# Fitting a minibinder to a hydrogenase maturation protease

A protein surface that mixes oily and charged side chains poses a double problem: a partner must cover the nonpolar groups without leaving the polar ones deprived of hydrogen bonds. The hydrogenase maturation protease of a Caldisericota bacterium offers such a site, with phenylalanines and a methionine displayed on helices among glutamates, asparagines and basic residues.

Target sequence: MIQNKKEILDFIQENKENILFVGIGNRLRGDDGIGSFLASEGKKYISDKFIDAGISFENYIFKILERNEKIVIIIDALKIQSRFALITVDELIEQGISTHSISLKRFKEMFENFGKKIYILGINVSKLNFEDKISDEVFNRGMEILKEIIQCMS

Starting minibinder: MSKEIRDKLLELAEREDENLFYVLALALYYYGVITKDKFREIIEMFENGENREEAYKEVREILRKQ

All structures and binding outcomes here are computed predictions, not measurements. Each step mutates the working design, the best one so far. The binder residues discussed lie between positions 1 and 31, while those numbered 58 and above belong to the target.

## Step 1: Y31P

Y31, in binder helix 2, rests against target F62 and hydrogen-bonds to E66. With Y31P applied, predicted binding is reduced, and tyrosine stays. The variant has no reliable modeled placement. Proline lacks both the aromatic ring and the hydroxyl, and may also distort the helix.

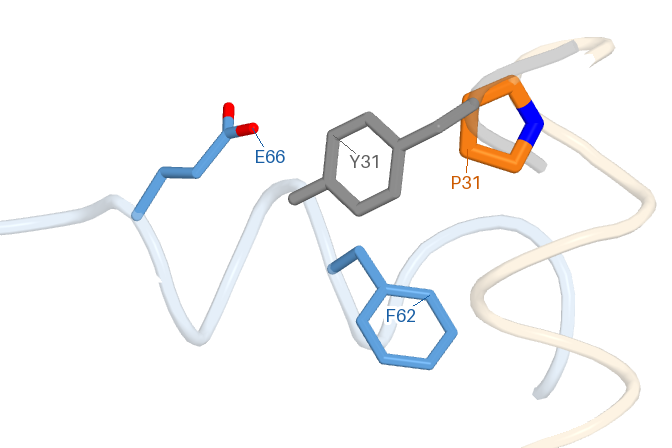
Y31P overlaid on the earlier pose beside target F62 and E66, with the old side chain gray, the new one orange and target residues blue. Each close-up shows one of several predicted models, with close polar atoms joined by dashes; the discussion ignores those that don't recur across predictions.

## Step 2: Y30D

The neighboring Y30 also leans on target F62. Predicted affinity with Y30D is diminished versus the working design, so the mutation is dropped. The bound arrangement is uncertain, but a short, charged side chain is probably a poor cover for a phenyl ring.

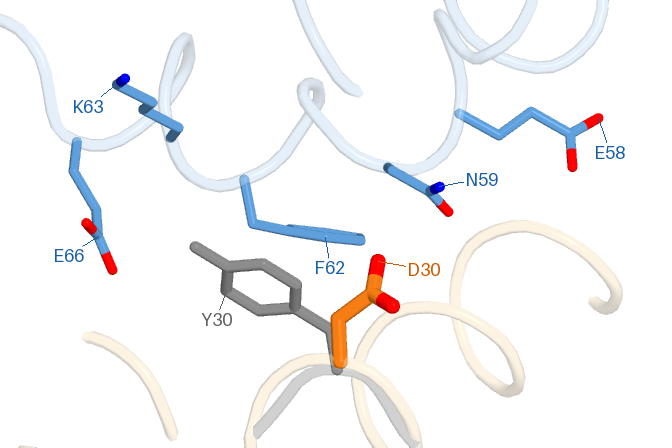
Y30D overlaid on the earlier pose, with target E58, N59, F62, K63 and E66.

## Step 3: R15M

R15, in binder helix 1, only grazes target N113. Engineered into the working design, R15M roughly preserves predicted binding and is not adopted. Methionine finds no lasting partner, suggesting that little is at stake in the exchange.

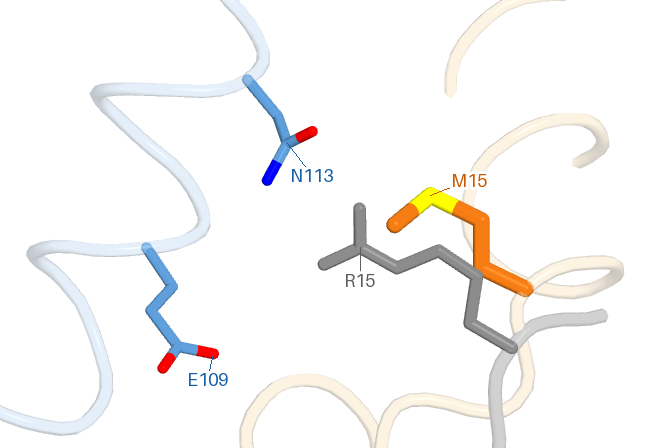
R15M near target E109 and N113.

## Step 4: I5M

I5, in binder helix 1, lies against target E66. The I5M change seems to help greatly in the predictions, and it enters the working design. M5 now meets target F114. Its longer, unbranched chain plausibly reaches an aromatic surface that suits it better than a glutamate does.

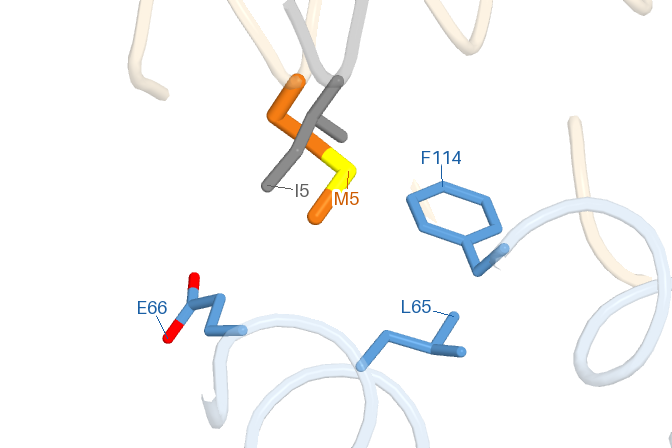
I5M with target L65, E66 and F114.

## Step 5: K8R

In the working design, K8 of helix 1 lies along target F114 and hydrogen-bonds to the backbone of N113. With K8R applied, binding is expected to weaken, so lysine remains. Arginine keeps both interactions and the positive charge; the contacts do not explain the loss.

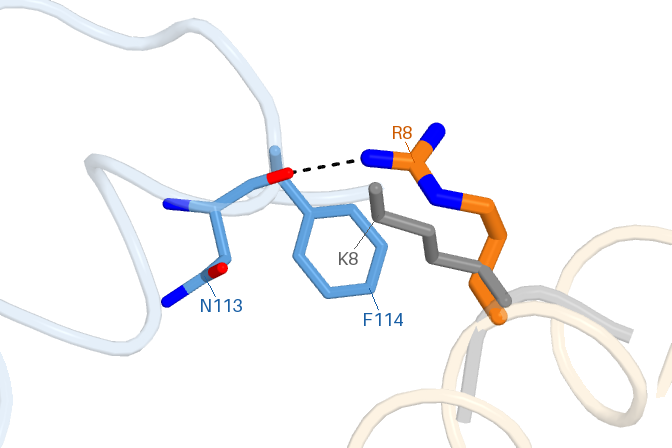
K8R beside target N113 and F114.

## Step 6: Y30M

This mutation replaces the binder's Y30 ring, which touches target F62. Computed affinity with Y30M falls below that of the working design, and tyrosine is retained. M30 contacts target N59 and F62, while binder M5 picks up E66. Since both aspartate and methionine fall short, an aromatic partner for F62 may matter more here than additional contacts.

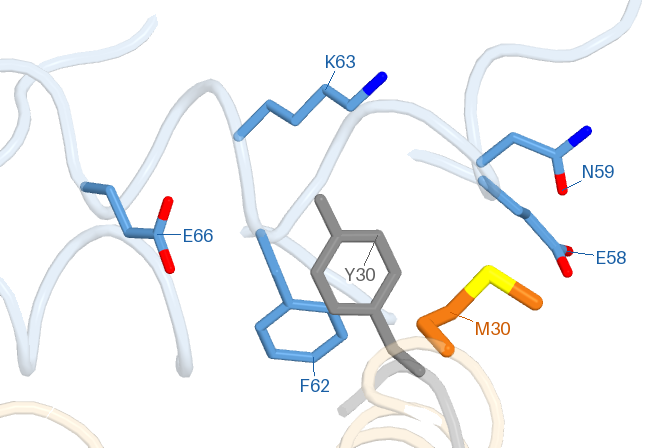
Y30M among target E58, N59, F62, K63 and E66.

## Step 7: R15L

With M5 in place, binder R15 is modeled with a hydrogen bond to target N113. Built into the working design, R15L leaves predicted binding about level and is set aside. Leucine has no consistent target contact, but binder M5 gains L65 and E66, and binder L12 gains F114. Together with R15M, this suggests that the arginine is dispensable.

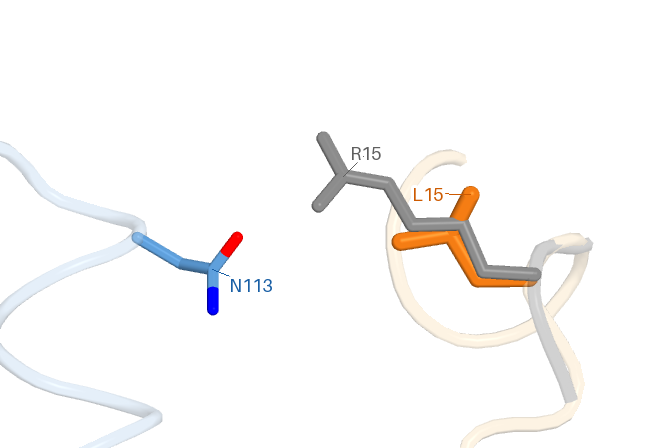
R15L near target N113.

## Step 8: K8N

Binder K8 spans target F114 and the N113 backbone. The K8N change seems to hurt predicted binding badly and is discarded. Asparagine still touches F114 but loses the hydrogen bond, probably because it is too short. That bond cannot be the whole story, since arginine keeps it and also trails lysine.

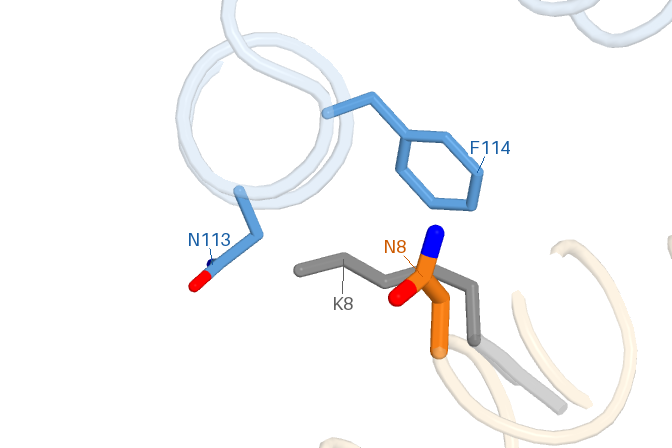
K8N with target N113 and F114.

## Step 9: A27D

A27, in binder helix 2, sets its methyl group against target F62. With A27D applied, modeled binding is sharply reduced, and the mutation is rejected. No dependable complex emerges. A likely cause is the cost of crowding a carboxylate against a nonpolar surface, away from water.

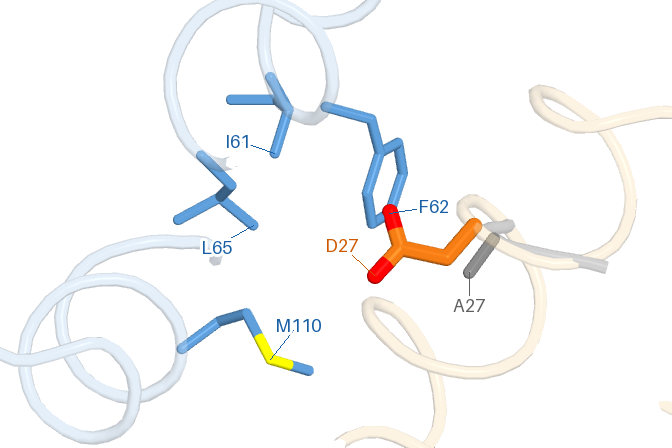
A27D overlaid on the earlier pose, with target I61, F62, L65 and M110.

## Step 10: L12Y

L12, in binder helix 1, nestles against target M110 and N113. Predicted affinity with L12Y is greatly diminished, so leucine stays. The variant's contacts cannot be assigned with confidence, but the larger, rigid ring may not fit the space leucine occupies.

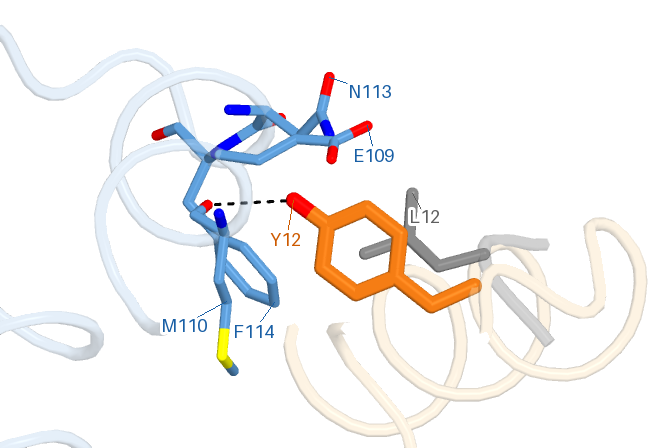
L12Y with target E109, M110, N113 and F114.

## Step 11: D17N

D17, in the loop between binder helices 1 and 2, holds its negative charge near that of target E109. Introduced into the working design, D17N largely preserves computed binding and is not carried forward. N17 replaces the repulsion with a hydrogen bond to E109. Water may screen the original charges and compete for the new bond, leaving little net gain.

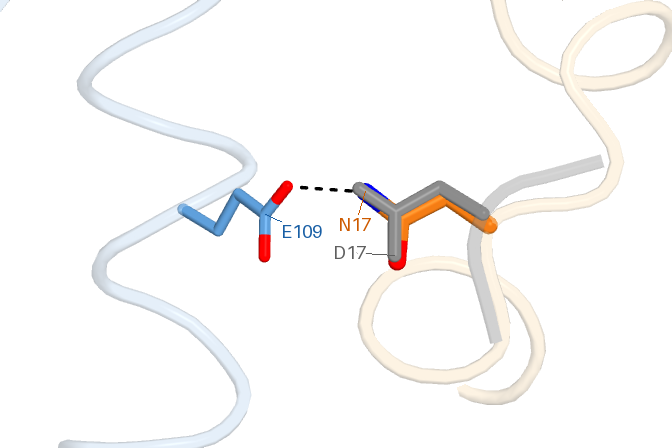
D17N beside target E109.

## Step 12: V23S

V23, in binder helix 2, contacts target F62, F107 and M110. The V23S change seems to help predicted binding, and it joins I5M in the working design. Serine retains only M110; meanwhile binder L26 gains F107, and binder N19 loses a hydrogen bond to E109. A polar residue is a surprising fit here, but its smaller size may let neighboring side chains settle against the target.

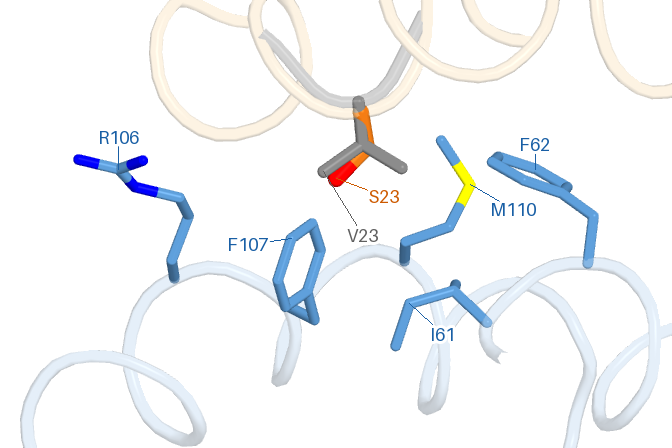
V23S among target I61, F62, R106, F107 and M110.

## Step 13: K8F

Binder K8 still contacts target F114 and bonds to the N113 backbone. With K8F applied, expected binding drops steeply, and lysine is kept. The variant cannot be placed reliably. Phenylalanine's side chain donates no hydrogen bond, and the three replacements together suggest a need for lysine's combination of reach, slenderness and a charged tip.

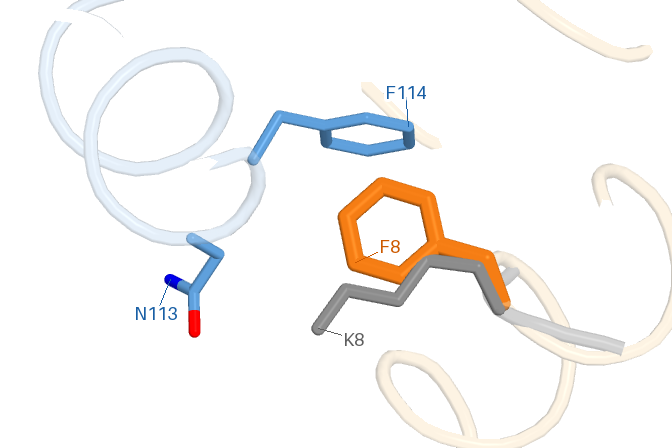
K8F overlaid on the earlier pose, with target N113 and F114.

## Step 14: L24F

L24, in binder helix 2, touches target M110. Predicted affinity with L24F is essentially retained, and the working design is unchanged. F24 keeps that contact. Binder M5 gains F62 and N19 regains its bond to E109, but L12 loses M110, so the shifts may cancel.

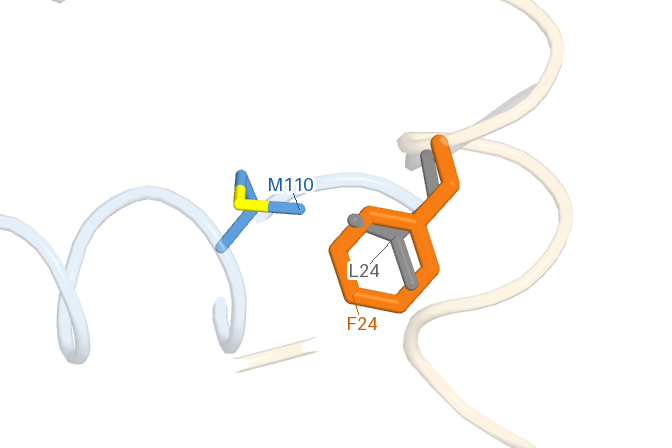
L24F against target M110.

## Step 15: A27G

This mutation removes the methyl group through which binder A27 meets target F62. Engineered into the working design, A27G tightens predicted binding and is kept. Glycine scarcely reaches F62, but binder M5 and L9 now both contact that ring, and L26 gains target E58. Less bulk probably allows a closer approach, outweighing glycine's usual cost to helix stability.

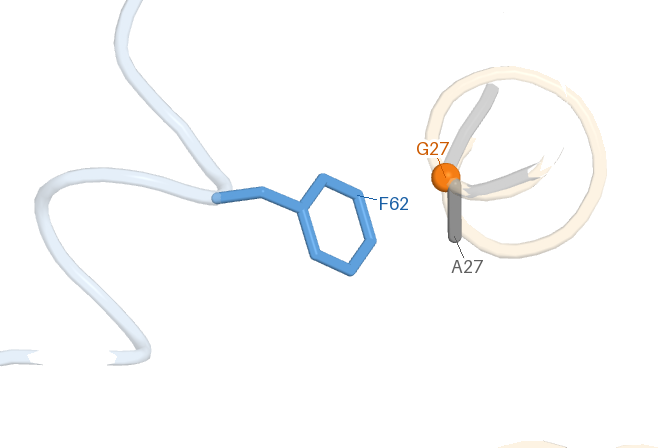
A27G beside target F62.

## Step 16: L26R

L26, in binder helix 2, now sits among target E58, I61, F62 and F107. The L26R change seems to hurt severely in the predictions, so leucine remains. R26 loses those contacts and lies near the like charge of target R106. Binder Y22 loses its hydrogen bond and packing with E58, and N19 parts from E109. New contacts from binder M1 to F62 and M5 to E66, plus an R15 salt bridge to E109, apparently cannot offset the repulsion and lost packing.

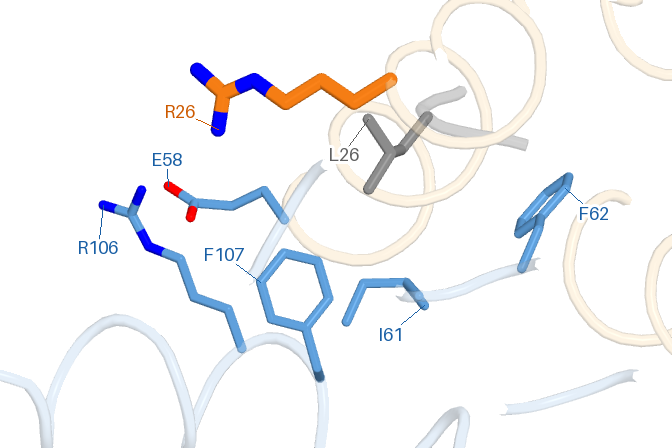
L26R among target E58, I61, F62, R106 and F107.

## The resulting design: I5M/V23S/A27G

The best design carries I5M/V23S/A27G. It is predicted to bind far better than the starting minibinder, and its interface is modeled with confidence.

Final sequence: MSKEMRDKLLELAEREDENLFYSLALGLYYYGVITKDKFREIIEMFENGENREEAYKEVREILRKQ

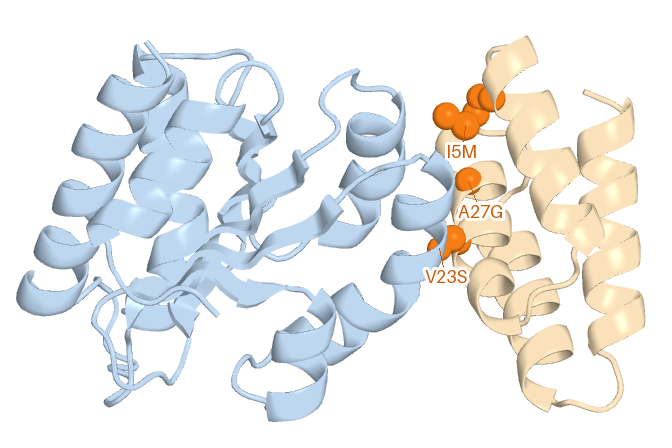
The whole final complex, with the target pale blue, the binder pale orange and the side chains changed by I5M/V23S/A27G as orange spheres.

## What this target wants from a binder

The predictions favor a close nonpolar cover over target F62, F107, M110 and F114. On binder helix 1, flexible M5 and L9 bridge F62 and F114, L12 fits against M110, and lysine is preferred at position 8, where it reaches the N113 backbone. On helix 2, they favor leucine at 26 and tyrosines at 30 and 31 around F62. Binder Y31 and the untested Y22 add hydrogen bonds to target E66 and E58, respectively.

Small residues, serine at binder position 23 and glycine at 27, appear to make room for this packing. Positions 15, 17 and 24 tolerate the replacements tried without clear benefit. The predictions disfavor the charged residues tried at 26, 27 and 30, aromatic rings at 8 and 12, and proline at 31.